The target, an RNA-binding protein from Lachnospiraceae, has the sequence: MIYEMNLNASPFEKIASGSKTFELRLFDAKRRRIDIGDRIVFTNLDNPMKKIAVTVRSLHRYASFEDLFADIPIEKCGNSSTDTPDMAAAGMSKYYTADQIRKYGVLGIEIVITDTSKVLKQLEEQKEAEFDRLFPDGMK

The starting binder is an antibody Fv with the sequence: VH: QVQLVQSGAEVKKPGSSVKVSCKVSGGSFSNETLNWVRQAPGQGLEWMGRINLIRGTTNYAQKFQGRVTITADESTSTAYMELSSLRSEDTAVYYCARLGSSLALDIWGQGTMVTVSS VL: DIQMTQSPSSLSASVGDRVTITCQASQDIEKFLNWYQHKPGKAPNLLISDASTLQTGVPSRFSGSGSGTHFTFTISSLQPEDIATYYCQHLDESKSLTFGQGTKLEIK

The predicted pose of the binder on its target:
């Protein structure tokens, strides 16, 4: 399965450079569908023509970002090496409320860069197959 | 430090079932993805299926679909593989193995010999 | 499913020889190919991940290379303890984990 996600420019460029190898999300209904070996296409929100494809290498579930940052090196998540794990966890409040974290838990998604043009082509095929399944008589 | 310890050898009759256990020690059981691979005498390695404990989902090789069931018990940190309707060609060593971050099987159990004979 | 074809199926070589085994994927798998050693009576052992990354504790005489559809596994100077069957492996997009058929290595 190929998923699409958006990123701000900074985390996008860190993935592109290889310094960020973990993407962090809530373990919500959408993220529960992601499996090892799936691909993700990230779109740069500041330049939507920029896309990068990755393969999911591993999945790491935790009750909180504090637990996650105690286990996963913060620099692999895109944080400065001069931050502490507690500072990195506190920084996640910009994206997620405490209630959301308690409800869903958190997910570390380990990623590796893969062939973006190949994955984009496969994503188009996936979308066409889904359209054909939903509209078998060719309705547009 | 993750280790996989499997149940002992079994001798089974054709038509019966076998259930092999794989106990995980060290690490975090709920974050593991465990695969089952077998090797029959004179044959290569053959993937049977896996359980992703994070999602609680299973994937089975088409050859074993309908005969294999992979389950887990978090309270005992143990995964199970059950193969039903056994035939003599199911005689093999059965391994459990962890799927690592390289999408490779980086840690293996010691193997469980299952002999199917009348 | 992606098929993995190894060559040769078996080979015999002398201690000190350079040994090369190949693996061919039916589709482009980039660098996402792994190599295992399997000795009789033991569990398989991961030697190389992602085509060329040597696993911790694996002797430096083992190496791998390649990308796309063609991969090589090399033992630079064969040792007696390297008698084994060697397998390549990939996990494809359909979530199937596929091994090559194996290459049995013997010493003359």
């Amino acid at each position: 399965m190929i998923y699409e996600m958006n990123l701000n420019a900074s985390p996008f460029e860190k993935i592109a450079s290889g310094s960020k190898t973990f993407e962090l999300r809530l373990f919500d209904a959408k993220r529960r569908r992601i499996d090892i070996g799936d691909r993700i296409v990230f779109t740069n929100l500041d330049n939507p023509m920029k896309k990068i494809a990755v393969t999911v290498r591993s999945l790491h579930r935790y009750a909180s970002f504090e637990d996650l940052f105690a286990d996963i090196p913060i620099e692999k998540c895109g944080n400065s090496s001069t931050d502490t794990p507690d500072m990195a966890a506190a920084g996640m409040s910009k994206y997620y409320t405490a209630d959301q974290i308690r409800k869903y838990g958190v997910l570390g998604i380990e990623i590796v860069i893969t062939d973006t043009s190949k994955v984009l082509k496969q994503l188009e095929e996936q979308k066409e197959a889904e359209f054909d399944r939903l509209f078998p008589d060719g309705m547009k | 430090q993750v280790q996989l310890v499997q149940s002992g050898a079994e001798v089974k009759k054709p038509g019966s079932s076998v259930k092999v256990s794989c106990k995980v020690s060290g690490g975090s059981f709920s974050n593991e993805t465990l695969n089952w691979v077998r090797q029959a005498p004179g044959q290569g390695l053959e993937w049977m299926g896996r359980i992703n404990l994070i999602r609680g989902t299973t994937n089975y090789a088409q050859k074993f679909q309908g005969r294999v069931t992979i389950t887990a018990d978090e309270s005992t940190s143990t995964a199970y593989m059950e193969l039903s309707s056994l035939r003599s060609e199911d005689t093999a060593v059965y391994y459990c193995a962890r799927l690592g971050s390289s999408l490779a099987l980086d840690i293996w159990g010691q193997g469980t010999m299952v002999t199917v004979s009348s | 499913d992606i098929q993995m074809t190894q060559s040769p199926s078996s080979l015999s070589a002398s201690v000190g020889d350079r040994v090369t085994i190949t693996c061919q994927a039916s589709q482009d798998i980039e660098k996402f190919l792994n190599w295992y050693q399997h000795k009789p009576g033991k569990a398989p052992n991961l030697l190389i991940s992602d085509a060329s990354t040597l696993q911790t504790g694996v002797p430096s005489r083992f190496s791998g290379s390649g990308s796309g559809t063609h991969f090589t596994f090399t033992i630079s100077s064969l040792q007696p303890e390297d008698i084994a069957t060697y397998y390549c492996q990939h996990l494809d997009e359909s979530k199937s984990l596929t091994f090559g058929q194996g290459t049995k290595l013997e010493i003359k």

Numbering is sequential along each chain and follows no antibody scheme. Binder residues are marked heavy or light, and all others belong to the target. The site combines a loop bearing D35 and I36 with strand residues including R39, R57, L59, R61 and V112, and extends to F27, T114 and K118.

In the starting design, heavy I54 lies against target F27 and L59, while heavy N52 and heavy R55 make polar contacts with target D35. Heavy L99 and heavy L103 both meet target I36. Light D50, light E93 and light K95 form salt bridges with target R57, R39 and D38, respectively, and light E30 hydrogen-bonds to target T114. All structures and outcomes are computed, not measured, with each effect inferred by comparing predicted interfaces.

The first trial, heavy G100L + light D50N, is predicted to weaken binding severely. Beforehand, the glycine in CDR-H3 only grazes target R57, and the aspartate in CDR-L2 pairs with its charge. The mutant cannot be placed reliably on the target, so its contacts are unknown. Crowding by leucine and loss of the salt bridge are both plausible causes, and the starting design remains the current lead.

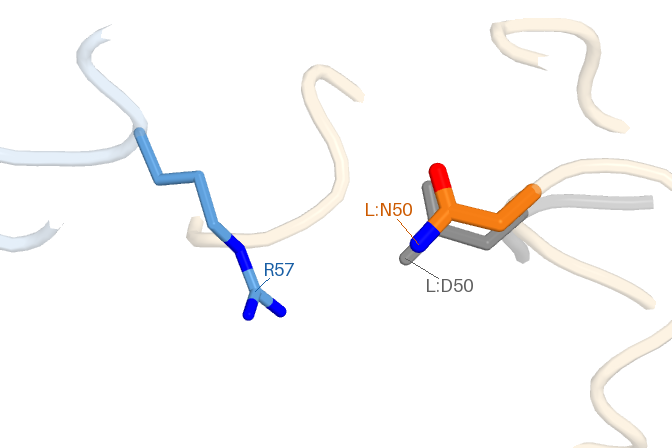
Light D50N is shown beside target R57, with the old side chain in gray, the new one in orange and the target residue in blue. Throughout, dashed lines are the polar contacts of just the one model drawn; the text follows the consensus of the predictions, so the two can differ.

Heavy T57R leaves predicted binding about the same and is not retained. The CDR-H2 threonine has no consistent partner, whereas arginine forms a salt bridge with target D35, and heavy R55 gains contact with target R32. Since D35 already pairs with heavy R55, another positive charge may have little to add.

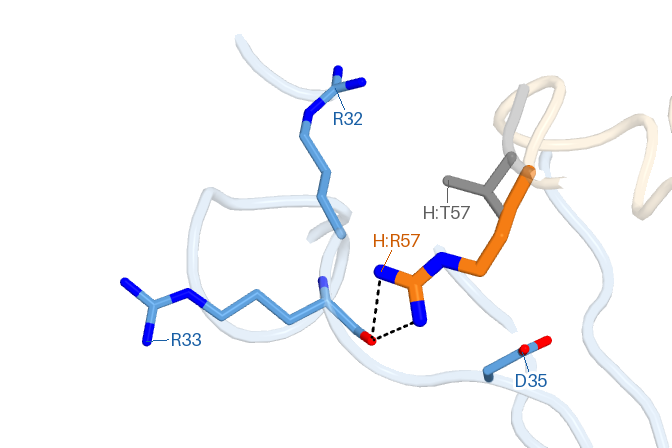
Heavy T57R is shown with target R32, R33 and D35.

With heavy R55L, the modelled interaction gets stronger, and this design becomes the current lead. The CDR-H2 arginine gives up its salt bridge to target D35 and its hydrogen bonds to the backbone of R32, R33 and I34. Leucine instead rests against target F27, R32, D35 and L59. The likely benefit is that it joins heavy I54 in covering the hydrophobic F27 and L59, without the cost of stripping water from a charged group.

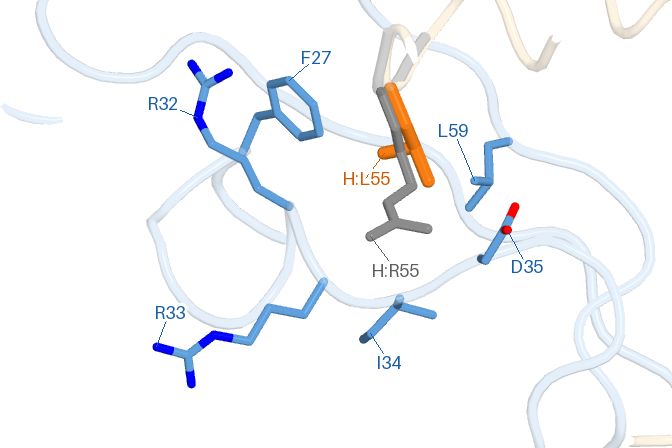
Heavy R55L appears among target F27, R32, R33, I34, D35 and L59.

Heavy L55Q + light E30L gives a far poorer predicted binder and is discarded. The pair puts a polar amide where leucine covers target F27 and L59, and removes the CDR-L1 carboxylate that hydrogen-bonds to target T114 and the D115 backbone. Either mismatch could matter, but no dependable model of the complex emerges, and their effects cannot be separated.

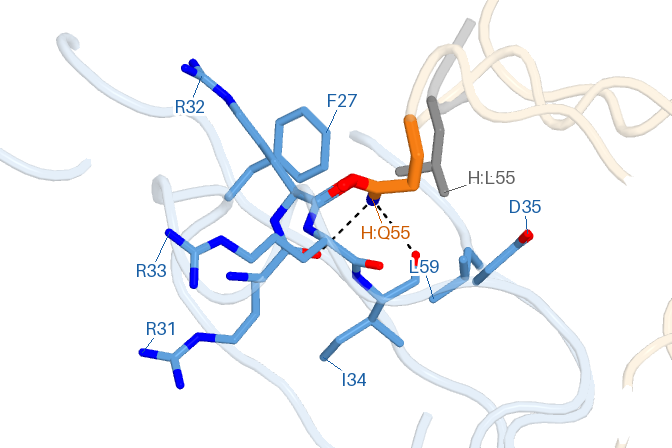
Heavy L55Q is drawn with target residues including F27, R32, D35 and L59.

Light E30S, tested alone, is predicted to be highly damaging, so the glutamate stays. Glutamate lies against target T114 and hydrogen-bonds to both that residue and the D115 backbone, while serine holds no lasting contact. Heavy L55 also loses touch with target L59. Serine can form hydrogen bonds, but it probably lacks the reach or the charge needed here.

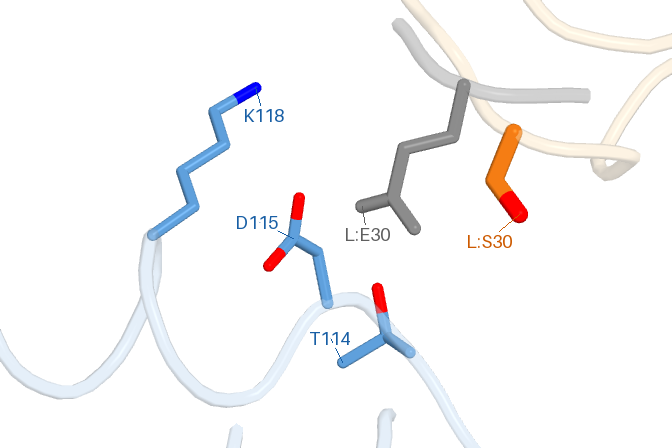
Light E30S is shown near target T114, D115 and K118.

The combination heavy T57R + heavy L103F is predicted to strengthen binding, and both mutations are carried forward. Where threonine only brushes target D35, heavy R57 forms a salt bridge to it and a hydrogen bond to the backbone of target R33. In CDR-H3, phenylalanine keeps the leucine's contacts with target I36 and R57 and spreads onto T55 and V56. Light E30 meanwhile loses its bond to the target D115 backbone. The ring may cover the strand more fully, and the arginine may be more useful now that heavy R55 is gone, but the trial isolates neither.

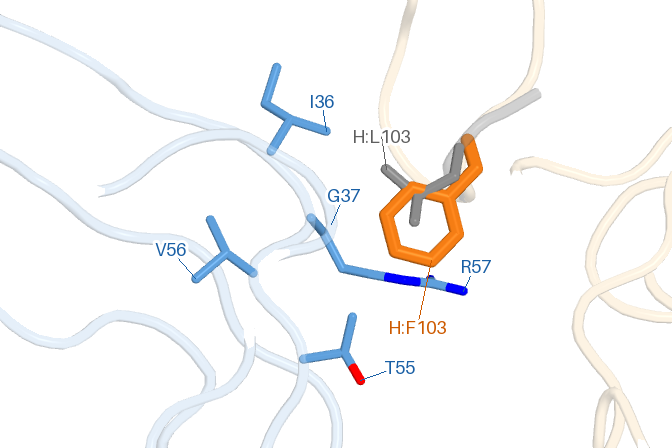
Heavy L103F is drawn against target I36, G37, T55, V56 and R57.

The light E30T variant is expected to be a much weaker binder than the current lead and is rejected. The hydrogen bond and close contact with target T114 disappear, and a new contact between light F32 and target R57 does not compensate. Threonine thus behaves like serine, which suggests that a short, neutral hydroxyl side chain cannot stand in for this glutamate.

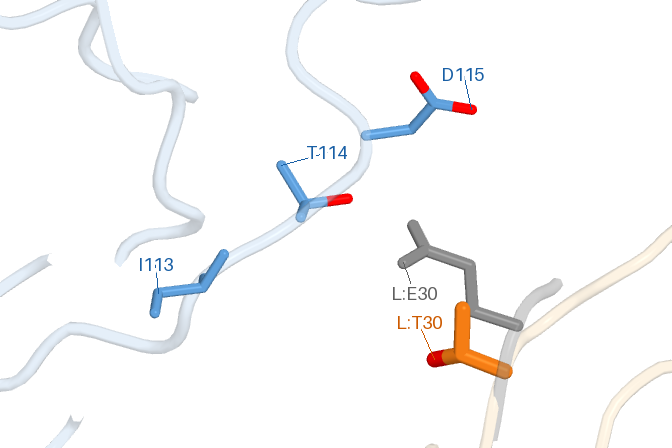
Light E30T appears with target I113, T114 and D115.

Light D28T is predicted to be tolerated, without a gain, and is not adopted. In this comparison both aspartate and threonine make only glancing contact with target K118, so this CDR-L1 position appears to depend little on its charge.

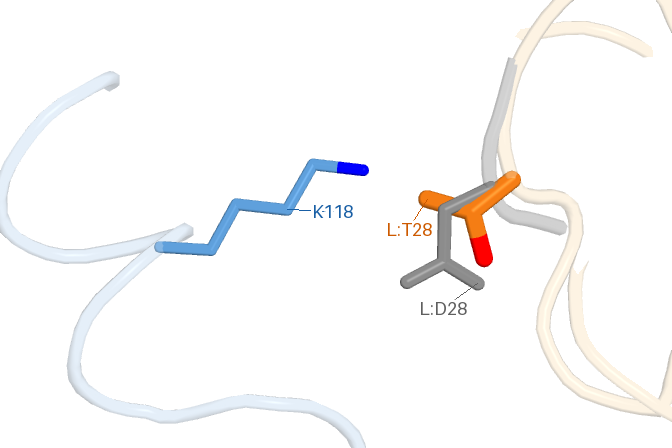
Light D28T is shown next to target K118.

Heavy S101H makes the modelled interaction weaker, and serine is kept. Both residues hydrogen-bond from CDR-H3 to target E110, and histidine also presses against it. Light E30 even regains its bond to the target D115 backbone. These added contacts do not explain the decline.

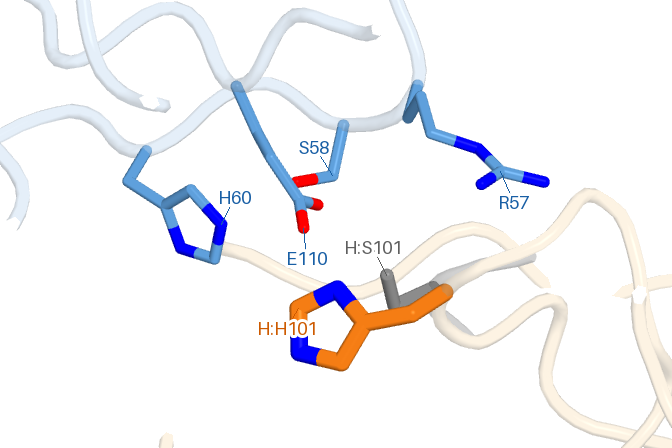
Heavy S101H is drawn with target R57, S58, H60 and E110.

Heavy I54R is predicted to weaken binding greatly, leaving the current lead in place. Like isoleucine, arginine touches target F27 and L59, and it also reaches R61. Heavy F103 gains contact with target G37, but heavy L55 parts from target D35, and light K95 loses a hydrogen bond to the target I36 backbone. A positive charge is probably ill suited to a hydrophobic patch bordered by another arginine.

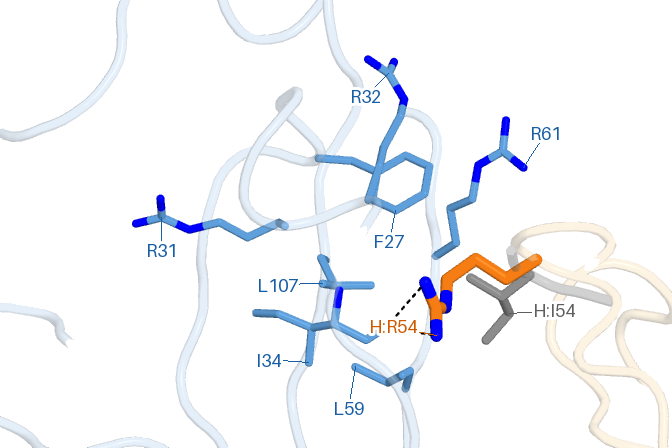
Heavy I54R appears among target residues including F27, L59 and R61.

The heavy N31F + heavy F103Y design is a poorer predicted binder and is set aside. In CDR-H1, phenylalanine still touches target R61 but cannot make the asparagine's hydrogen bond to its backbone. The tyrosine hydrogen-bonds to target T55 and the V56 backbone and contacts G37 and R57, but no longer covers I36. Elsewhere, heavy S102 and light F32 engage target R57 and light L91 meets target I36, while light E93 loses its salt bridge to target R39. The new bonds may not repay what is lost, although neither mutation can be blamed individually.

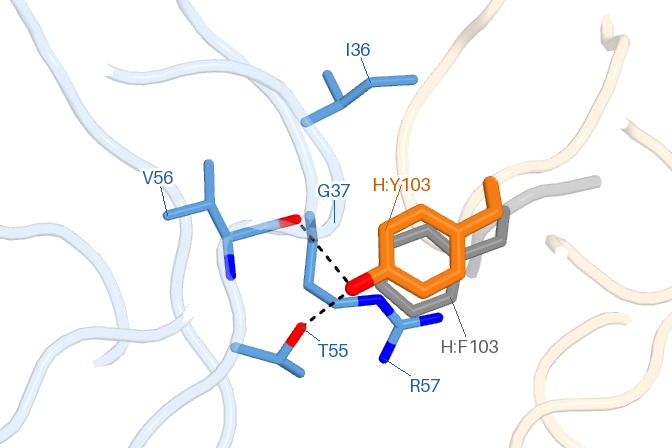
Heavy F103Y is shown with target I36, G37, T55, V56 and R57.

Heavy F103L + light E93Y is expected to give a weaker binder, so neither change is kept. Leucine retains contact with target R57 but relinquishes I36, T55 and V56. In CDR-L3, tyrosine lies against target R39 without replacing the glutamate's salt bridge. Light K95 also trades its bond to the target I36 backbone for a salt bridge with D35. Reduced strand coverage, the lost charge pair at R39, or both could be responsible.

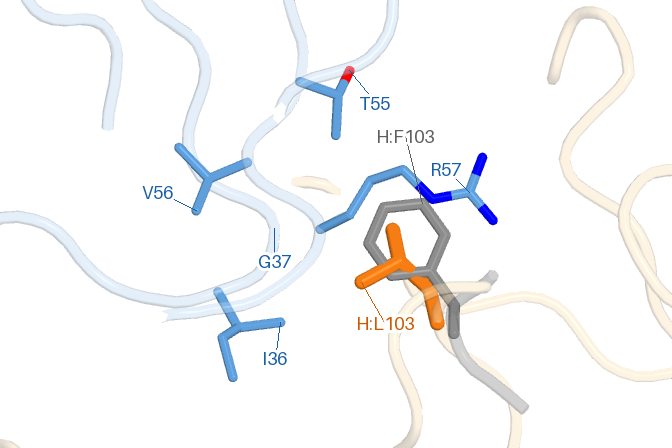
Heavy F103L is drawn beside target I36, G37, T55, V56 and R57.

With heavy G100A, the modelled interaction is essentially unchanged, and glycine remains. Its marginal contact with target R57 gives way to an alanine with no regular partner. Heavy I54 gains a backbone hydrogen bond to target R61 but leaves F27, while heavy S101 and heavy F103 add contacts with target R57 and G37, respectively. There seems to be room for a methyl group, though this says little about leucine.

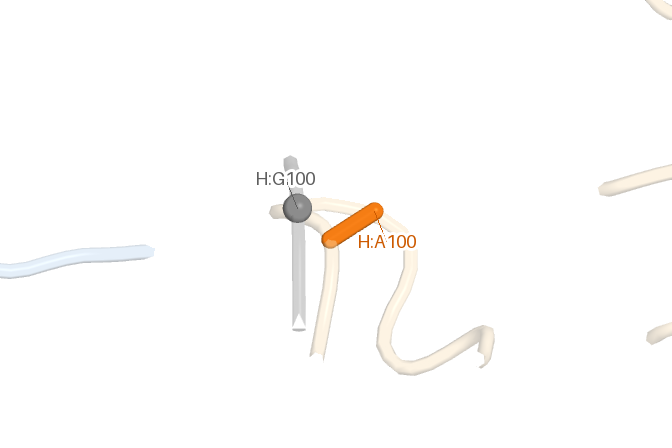
Heavy G100A is shown alone, with no target residue near enough to be drawn.

Light L91Y is predicted to be advantageous and joins the current lead. The CDR-L3 leucine scarcely reaches target I36, whereas tyrosine settles against I36 and G37 and hydrogen-bonds to the I36 backbone. Target D35 also gains a salt bridge from heavy R50 and contact with light K95. Tyrosine plausibly suits this position because its ring spans the gap and brings a hydroxyl to an available backbone group.

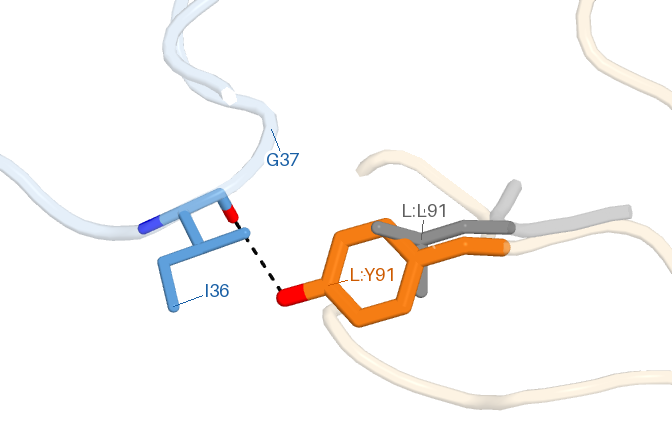
Light L91Y appears with target I36 and G37.

Heavy L99I is neither a better nor a poorer predicted binder and is not taken forward. Isoleucine makes less contact with target I36 than leucine does, but heavy T33 now meets that residue, perhaps offsetting the loss. Light K31 also comes close to the similarly charged target R57.

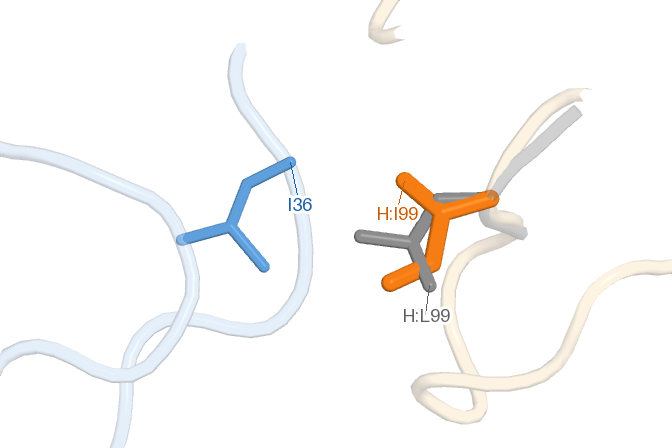
Heavy L99I is shown beside target I36.

Heavy S102R is predicted to be roughly neutral, and the current lead stands. Serine only skims target R57, while the new arginine, along with light K31, places positive charge near it. The lack of a clear penalty may mean that these flexible side chains remain exposed to water, which would screen the repulsion.

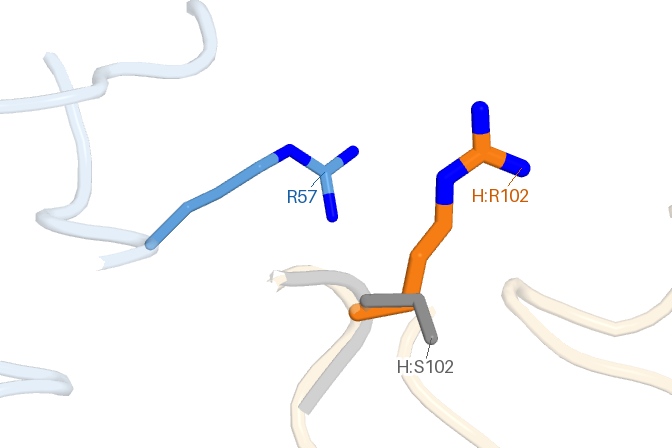
Heavy S102R is drawn near target R57.

The best design overall carries heavy R55L + heavy T57R + heavy L103F + light L91Y. It is a far better predicted binder than the starting Fv, and its interface is modelled with confidence.

Its sequence is: VH: QVQLVQSGAEVKKPGSSVKVSCKVSGGSFSNETLNWVRQAPGQGLEWMGRINLILGRTNYAQKFQGRVTITADESTSTAYMELSSLRSEDTAVYYCARLGSSFALDIWGQGTMVTVSS VL: DIQMTQSPSSLSASVGDRVTITCQASQDIEKFLNWYQHKPGKAPNLLISDASTLQTGVPSRFSGSGSGTHFTFTISSLQPEDIATYYCQHYDESKSLTFGQGTKLEIK

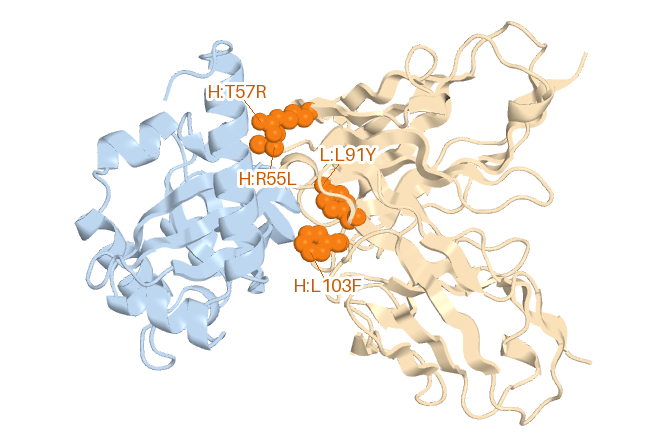
The whole final complex is shown with the target in pale blue, the binder in pale orange and the side chains that differ from the start as orange spheres.

Taken together, the predictions favor a binder that covers the target's hydrophobic surfaces and surrounds them with well-placed polar groups. Target F27 and L59 are best met by aliphatic side chains, here heavy I54 and heavy L55. Around target I36 and the strand from T55 to R57, the favored design uses aromatic rings: light Y91, which adds a backbone hydrogen bond and is supported by a single mutation, and heavy F103, whose support comes only from paired changes. Target T114 appears to need the long, acidic light E30. The final model also pairs heavy R50 and heavy R57 with target D35, light D50 with target R57, light E93 with target R39 and light K95 with target D38, although no trial establishes a separate benefit for any of these salt bridges.

The predictions argue against arginine at heavy 54 or heavy 55, short hydroxyl side chains at light 30 and histidine at heavy 101. The single substitutions at light 28 and heavy 99, 100 and 102 make little difference. Added contacts do not by themselves improve predicted binding, which fares best when nonpolar side chains cover F27, L59 and I36 and the polar contact with T114 is preserved.